# Side-chain replacements in a nanobody designed against RecX

The target was the regulatory protein RecX from Myxococcus xanthus.

Target sequence: MDEARGGPDKKKERGPKRPRKVSPTYLENAALHYLKRYAATKSQLQRVLLRRVDRSIKFHGGERGEALAWVEALVAKLVRNGLLNDEAYAQMKAHSLRASGRSTRVIAQKLRLKGVPAEVVAKKVADATHEVSEEDAARIWARKKRLGPFRTQPGTREENRKRDLAALARAGFSFGIAKKVIDSNPA

Starting nanobody, numbered sequentially along the chain: EVQLVESGGGVVQPGRSLRLSCAASGFTFRNNDLHWVRQAPGKGLEWIGNIVLRIFINYNPSLKSLVTISRDDSTNTLYLQMNSLRAEDTAIYYCAKEHFGSRSSNRLEALEYWGKGTLVTVSS

Computed backbone of the complex, before any changes:
């Protein structure tokens, strides 16, 4: 009989890999690897690096304060050399989201989740709204989703009015904007 | 001990090219951030450019068309290629190494080790 029949059930030997001990060089390598693949905010990269620090200290011990100082210095270096730039990140992201018809509420939420500072979020949401009004963004979204006046089947507009208003509300548009768009004349 | 030794300076005619070298020792060359800085007679320090995080090269925008930075990890040498030299490019040229732990927002304030410099004179 093989061992599997005679013994207690074994867990797979896929425990977490042994984390490497953090060092300034290790953190630089982690940052380089991340930035080669992703645009990032300062906060996103800090979180990635701090997770590596915390895993390493849990396994190897060490001074968390020293490792935090290494992370701060590395992030400062990346910012001063333009490899991290929250304003540029937010501008690109807000522009893309607004062009796709996203509401100011959703844009602000997505930027905040990425760790963009609140004052930068407010500025970039305002810039995006200046370029494409909330009503126009709602029209872009409604056209893409075939809501209200953009439905292709005549006669279904009235019976779906409540559903279509709710769809724009779920997309983050105010009732006033949603009503204006859904009740408008077809283009 | 950290050492940075610049070479390749001298007298050169306007319009010509010159390549400066910085031989480094006493640290792991490829893992450290290195800069070129110059100081013209009677003037302050002017940052030229750097190589950071092993592969990212940045330039002073006012000098970008004049200069190219490269390095050779097998010889631990940083290079500054300068083209179309002008009289105002006369300066002492320094190689410098960043302090790893610097939290400064200013590039020059982040530099802890400096070479002695090499003089470049652009003269007719």
């Amino acid at each position: 009989m093989d061992e599997a029949r005679g013994g207690p059930d074994k867990k797979k030997e896929r425990g977490p890999k042994r984390p490497r001990k953090v060092s300034p060089t290790y953190l630089e390598n982690a940052a380089l690897h991340y930035l080669k693949r992703y645009a990032a905010t300062k906060s996103q990269l800090q979180r990635v690096l701090l997770r590596r620090v915390d895993r390493s200290i849990k396994f190897h011990g060490g001074e968390r304060g020293e490792a935090l100082a290494w992370v701060e210095a590395l992030v400062a270096k990346l910012v001063r050399n333009g490899l991290l730039n929250d304003e540029a990140y937010a501008q690109m992201k807000a522009h893309s989201l607004r062009a796709s018809g996203r509401s100011t509420r959703v844009i602000a939420q997505k930027l905040r989740l990425k760790g963009v500072p609140a004052e930068v979020v407010a500025k970039k949401v305002a810039d995006a709204t200046h370029e494409v009004s909330e009503e126009d963004a709602a029209r872009i979204w409604a056209r893409k989703k075939r809501l209200g006046p953009f439905r292709t089947q005549p006669g279904t507009r009235e019976e779906n009015r409540k559903r279509d208003l709710a769809a724009l509300a779920r997309a983050g548009f105010s009732f006033g904007i949603a009503k204006k768009v859904i009740d408008s004349n077809p283009a | 001990e950290v050492q940075l030794v610049e070479s390749g300076g001298g007298v050169v005619q306007p319009g010509r090219s010159l390549r400066l070298s910085c031989a480094a020792s006493g640290f792991t060359f490829r893992n450290n951030d290195l800069h070129w800085v110059r100081q013209a007679p009677g003037k302050g320090l002017e940052w030229i450019g750097n190589i950071v995080l092993r592969i990212f090269i940045n330039y002073n925008p006012s000098l970008k068309s004049l200069v190219t930075i490269s390095r050779d990890d097998s010889t631990n040498t940083l290079y500054l290629q300068m083209n179309s030299l002008r009289a105002e490019d006369t300066a002492i040229y320094y190689c410098a190494k960043e302090h790893f732990g610097s939290r400064s927002s200013n590039r020059l304030e982040a530099l802890e080790y400096w070479g002695k410099g090499t003089l470049v004179t652009v003269s007719s």

All structures and binding effects described here were computed, and confirming them would take experiments.

## 1. Positions 54, 55 and 100

The replacements R to W at position 54, I to Y at position 55 and F to M at position 100 were computed to be unfavorable relative to the starting design. Originally, binder R54 hydrogen-bonded to target N29, I55 lay against target L32, and F100 contacted target P24 and W70. The variant could not be placed reliably on RecX, so its contacts offered no explanation.

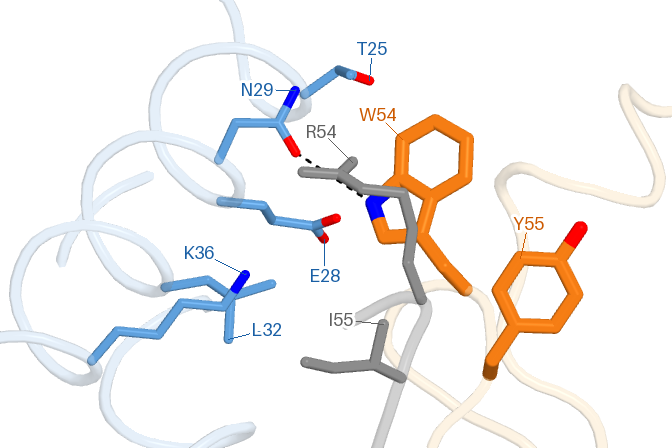
R to W at position 54 and I to Y at position 55 near target N29 and L32, with old side chains gray, new ones orange and target residues blue. Each close-up shows one of several predicted models, with close polar atoms joined by dashes; a bond that most other predictions lack is treated as absent in the text.

## 2. Positions 53, 102 and 103

With L to H at position 53, S to W at position 102 and R to Y at position 103, the nanobody was predicted to bind far worse than the start. No dependable pose emerged. Possible causes included losing the salt bridge from binder R103 to target E72 and putting polar histidine where leucine had met target E28, L32 and L78.

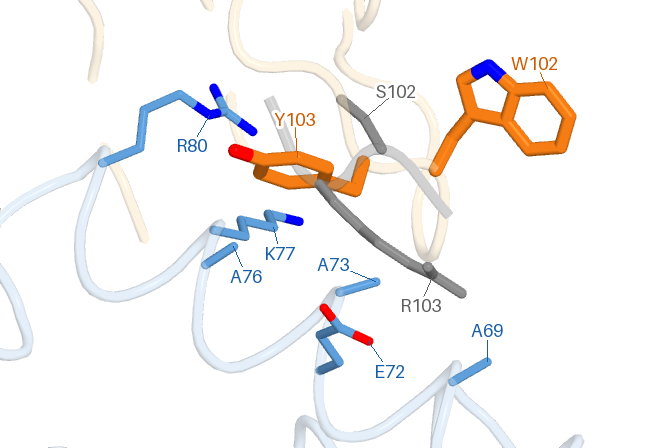
R to Y at position 103 and S to W at position 102, with target E72, A73, A76 and R80.

## 3. Positions 50, 54 and 58

Combining N to Y at position 50, R to A at position 54 and N to Y at position 58 was inferior to the start by the score. Binder N50 and R54 had hydrogen-bonded to target N81 and N29, respectively. Replacing both polar partners may have been costly, although the new binding geometry was uncertain.

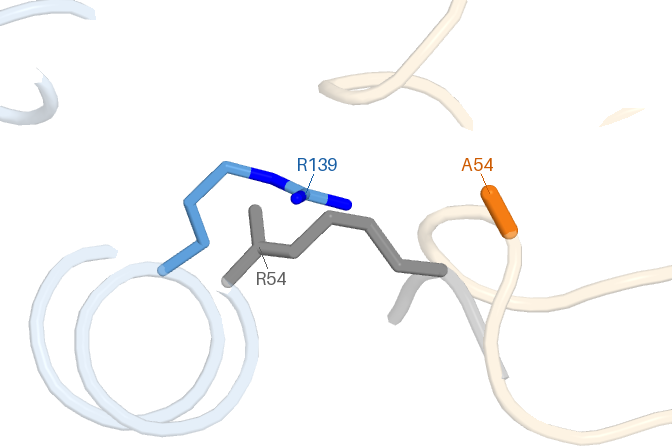
R to A at position 54, with the old binder laid onto the new pose and target R139 drawn.

## 4. Positions 52, 107 and 110

The replacements V to I at position 52, R to Y at position 107 and A to V at position 110 were expected to enhance affinity, and all were carried forward. Binder Y107 kept arginine's hydrogen bond to the target R80 backbone and gave up the one to target N81, which gained binder N58 as a partner. Binder I52 still rested on target N81, while I55 left target L32. Both Y107 and V110 now packed against target R80, suggesting a benefit from covering its long side chain, though no replacement was tested alone.

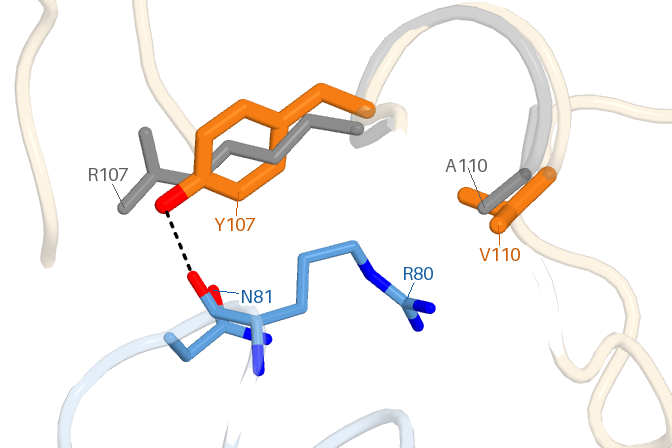
R to Y at position 107 and A to V at position 110, with target R80 and N81.

## 5. Positions 52 and 101

A variant with I to S at position 52 and G to Y at position 101 was much less likely to bind, by the model, than the best design so far. Binder S52 traded packing on target N81 for a hydrogen bond. Y101 reached target A69 and W70, hydrogen-bonding to the latter, and binder R54 gained a salt bridge to target E28. These mostly added contacts did not explain the large decline.

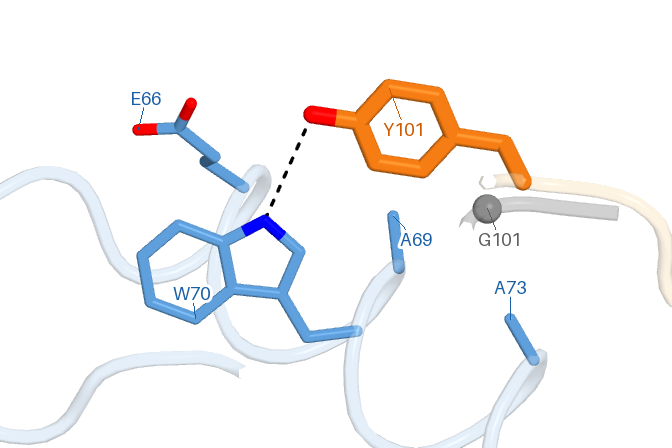
G to Y at position 101, with target A69, W70 and A73.

## 6. Positions 52, 58 and 100

Predicted binding was about the same after I to V at position 52, N to T at position 58 and F to P at position 100, so the trial 4 design was retained. Proline lost the phenylalanine's contacts with target P24, E28 and W70. In possible compensation, binder V52 added target K77, L53 added target L78, and T58 packed against target N81 while preserving the hydrogen bond.

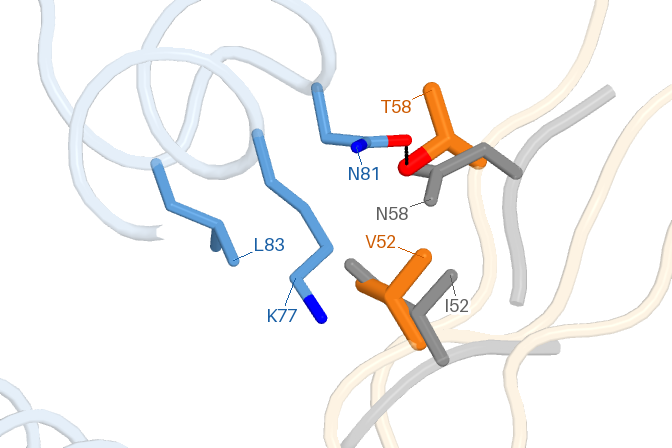
I to V at position 52 and N to T at position 58, with target K77, N81 and L83.

## 7. Positions 58, 102 and 110

Together, N to H at position 58, S to W at position 102 and V to K at position 110 were computed to be strongly unfavorable. The model found no trustworthy arrangement. Binder V110 had lain against target R80, where lysine might be repelled, and tryptophan may have been too bulky for a site close to target A73 and R80.

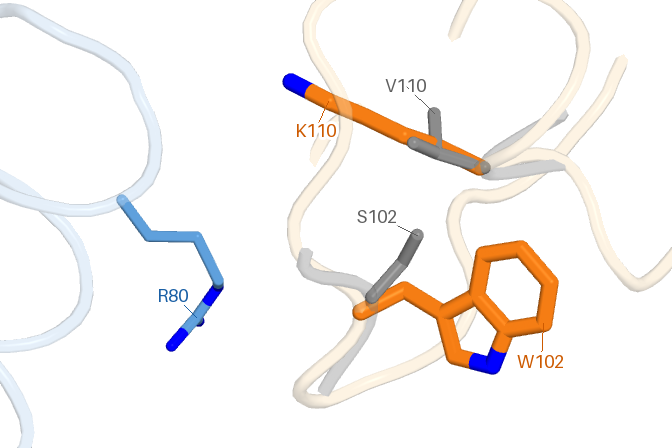
S to W at position 102 and V to K at position 110, with target R80 and the old binder laid onto the new pose.

## 8. Positions 52, 54 and 106

The set of I to R at position 52, R to S at position 54 and N to D at position 106 was expected to reduce affinity sharply. It put a long, charged side chain where binder I52 had packed against target N81 and shortened the hydrogen-bond partner of target N29. Either could have mattered, but the pose was too uncertain to tell.

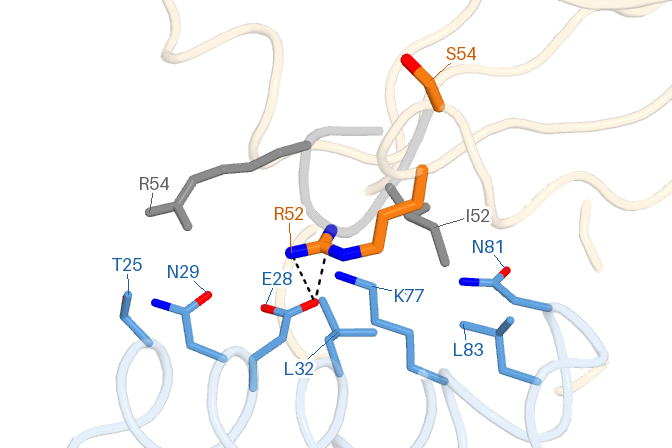
I to R at position 52 and R to S at position 54, with target E28, N29, K77 and N81.

## 9. Positions 52 and 106

With I to Y at position 52 and N to W at position 106, the design was predicted to bind worse. Binder W106 only grazed target R80, as asparagine had. Y52 extended from target N81 to L83, while binder F56 lost target L83, N58 shifted its hydrogen bond to the target N81 backbone, and Y107 lost its bond to target R80. The larger ring at position 52 may have displaced its neighbors.

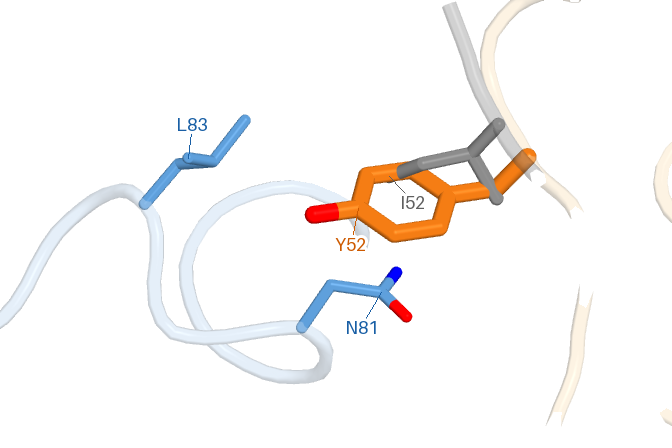
I to Y at position 52, with target N81 and L83.

## 10. Positions 53, 100 and 110

By the score, L to K at position 53, F to L at position 100 and V to Y at position 110 gave a far inferior design. Its contacts could not be assigned with confidence. Binder L53 had touched target E28, but offering that acid a lysine did not rescue the combination, perhaps because the surroundings also included hydrophobic target L32 and positive K77.

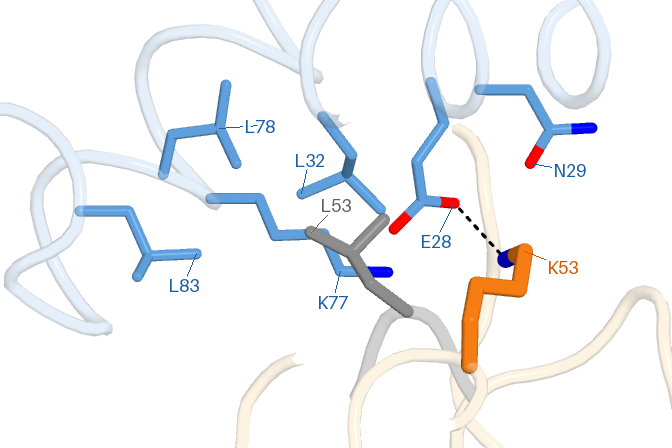
L to K at position 53, with target E28, L32, K77 and L78.

## 11. Positions 102 and 107

The pair S to K at position 102 and Y to N at position 107 was computed to be roughly neutral and was not kept. Binder K102 only skimmed target A73. N107 both packed against target R80 and hydrogen-bonded to it, suggesting that this role did not require an aromatic ring.

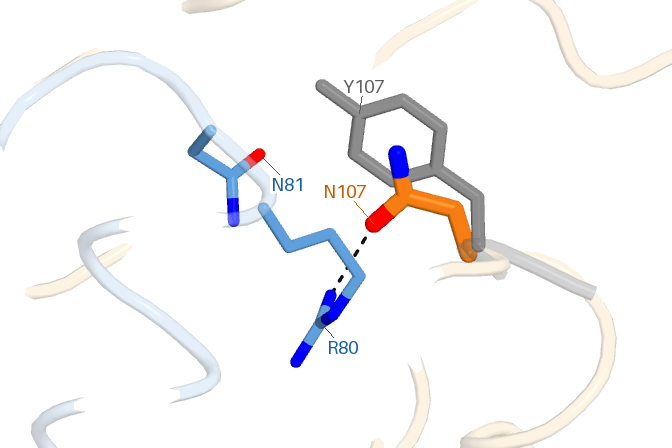
Y to N at position 107, with target R80 and N81.

## 12. Positions 101, 102 and 105

After G to L at position 101, S to A at position 102 and S to L at position 105, the nanobody was predicted to bind better and became the best design so far. All three original residues had scarcely reached RecX. Binder L101 now packed against target A69, W70 and A73, and L105 against target V79 and R80, while A102 stayed peripheral. The leucines plausibly helped by burying nonpolar helix surface, although their shares were not separated.

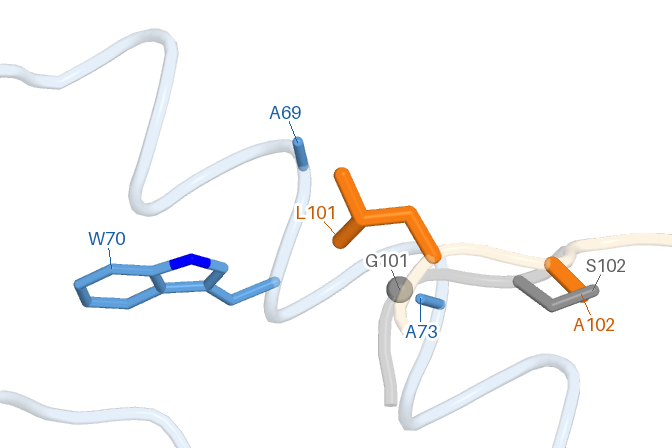
G to L at position 101 and S to A at position 102, with target A69, W70 and A73.

## 13. Positions 50, 58 and 105

A variant with N to S at position 50, N to Y at position 58 and L to Q at position 105 was about equally likely to bind, by the model, and was not adopted. Binder positions 50 and 58 lost their hydrogen bonds to target N81, but Y107 gained one. Q105 kept the packing on target V79 and R80 and bonded to the backbone of target A76 and R80, possibly balancing the losses.

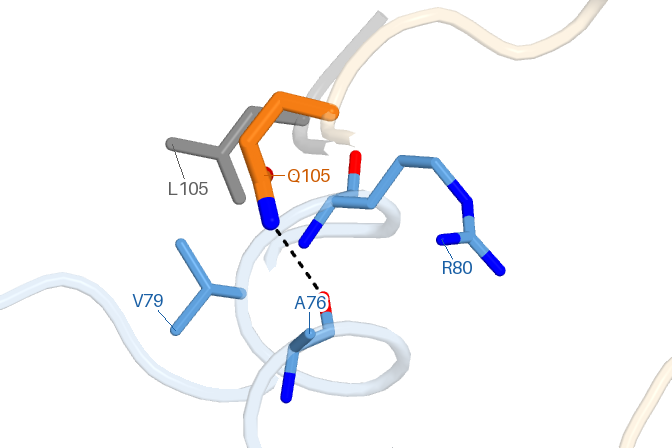
L to Q at position 105, with target A76, V79 and R80.

## 14. Positions 55 and 103

The replacements I to N at position 55 and R to T at position 103 were slightly superior by the score, and both were carried forward. Neither residue at binder position 55 contacted the target consistently. T103 still lay against target E72 but lacked arginine's salt bridge. That bridge therefore appeared dispensable, and the contacts did not account for the small gain.

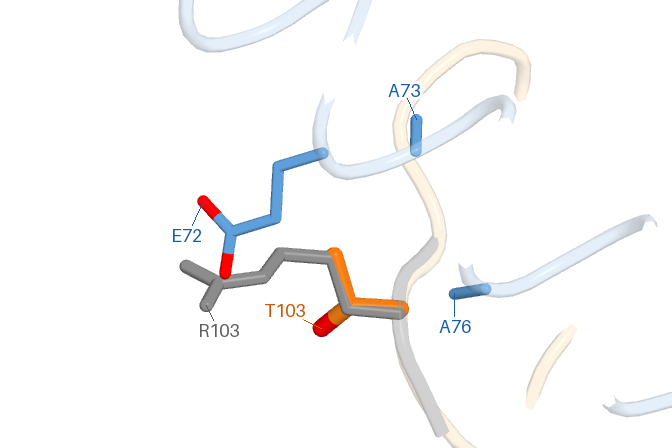
R to T at position 103, with target E72, A73 and A76.

## 15. Positions 52, 100 and 102

Little change in affinity was expected from I to V at position 52, F to P at position 100 and A to S at position 102, and the trial 14 design stayed. Binder V52 and S102 made the same contacts as their predecessors. Proline again gave up target P24 and W70, and binder R54 lost its hydrogen bond to target N29, suggesting that neither interaction was essential.

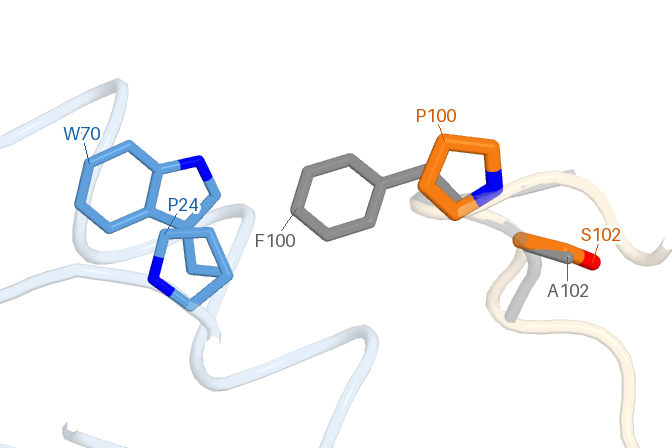
F to P at position 100 and A to S at position 102, with target P24 and W70.

## 16. Positions 56, 101 and 110

Introducing F to Y at position 56, L to G at position 101 and V to A at position 110 was computed to be unfavorable. Binder Y56 retained target L32 and L83, and A110 retained target R80. Glycine, however, lost the packing against target A69 and W70, and binder L105 came away from target R80. These losses were a likely cause, consistent with trial 12.

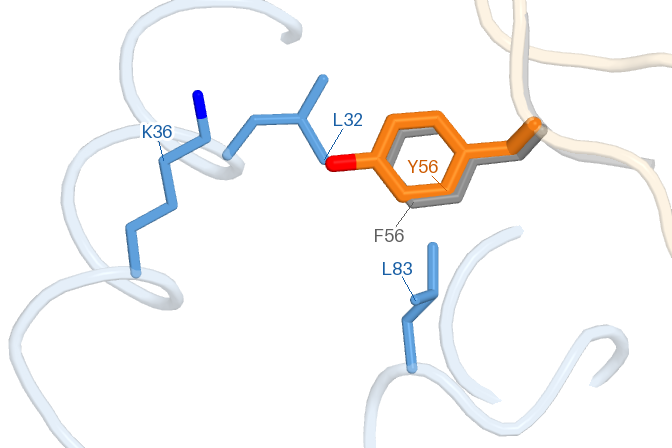
F to Y at position 56, with target L32, K36 and L83.

## 17. Positions 53, 54 and 100

With L to Y at position 53, R to V at position 54 and F to K at position 100, the variant was predicted to bind worse than the best design so far. Binder Y53 hydrogen-bonded to target N29 but left target L32 and K77. V54 touched target L32 in place of arginine's bonds to target E28 and N29, and K100 lost target P24 and W70. Because that last loss had been tolerated with proline, positions 53 and 54 were the likelier causes, though lysine's charge could also have contributed.

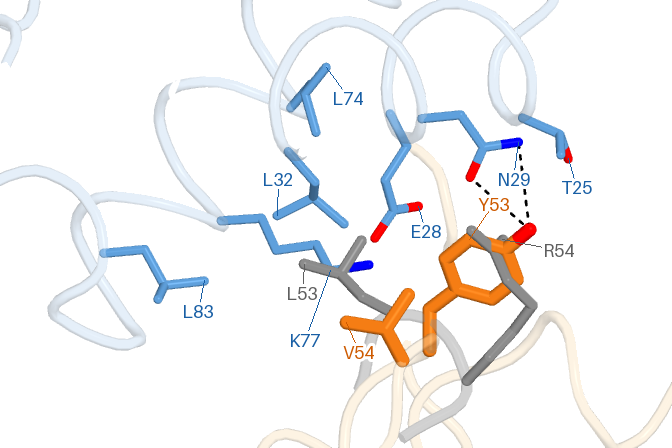
L to Y at position 53 and R to V at position 54, with target E28, N29, L32 and K77.

## Final design and target preferences

The trial 14 design, which included the replacements from trials 4 and 12, was the best overall. It was predicted to bind far better than the start, with moderate confidence in its modelled interface.

Final sequence: EVQLVESGGGVVQPGRSLRLSCAASGFTFRNNDLHWVRQAPGKGLEWIGNIILRNFINYNPSLKSLVTISRDDSTNTLYLQMNSLRAEDTAIYYCAKEHFLATSLNYLEVLEYWGKGTLVTVSS

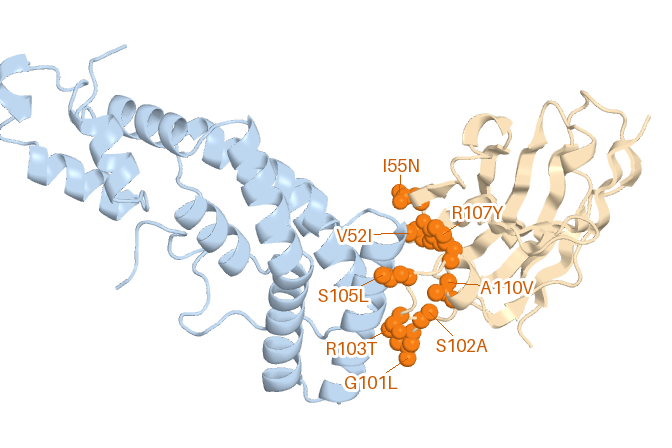
The final complex, with the target pale blue, the binder pale orange and side chains that differ from the start as orange spheres.

The predictions favored a binder that surrounded target R80 and N81. In the binder's CDR3 loop, acidic E98 formed a salt bridge with target R80, S104 and Y107 supplied hydrogen bonds, and L105, Y107 and V110 supplied packing. Glutamine at 105 and asparagine at 107 filled similar roles. Target N81 was met by polar binder N50 and N58 and by a compact, branched hydrophobic residue at 52, either isoleucine or valine.

Elsewhere, the favored designs placed binder L101 against target A69 and W70, hydrophobic L53 and F56 around target L32, and positive R54 beside target E28 and N29. Binder D33 paired with target K77, although, like E98, it was never varied. Binder positions 55, 100 and 103 tolerated some smaller side chains.

The predictions argued against serine, arginine or tyrosine at binder position 52, replacing L53 or R54, glycine or tyrosine at 101, tryptophan at 102, and lysine or tyrosine at 110. Each was tested alongside other replacements, so these cautions remained inferences.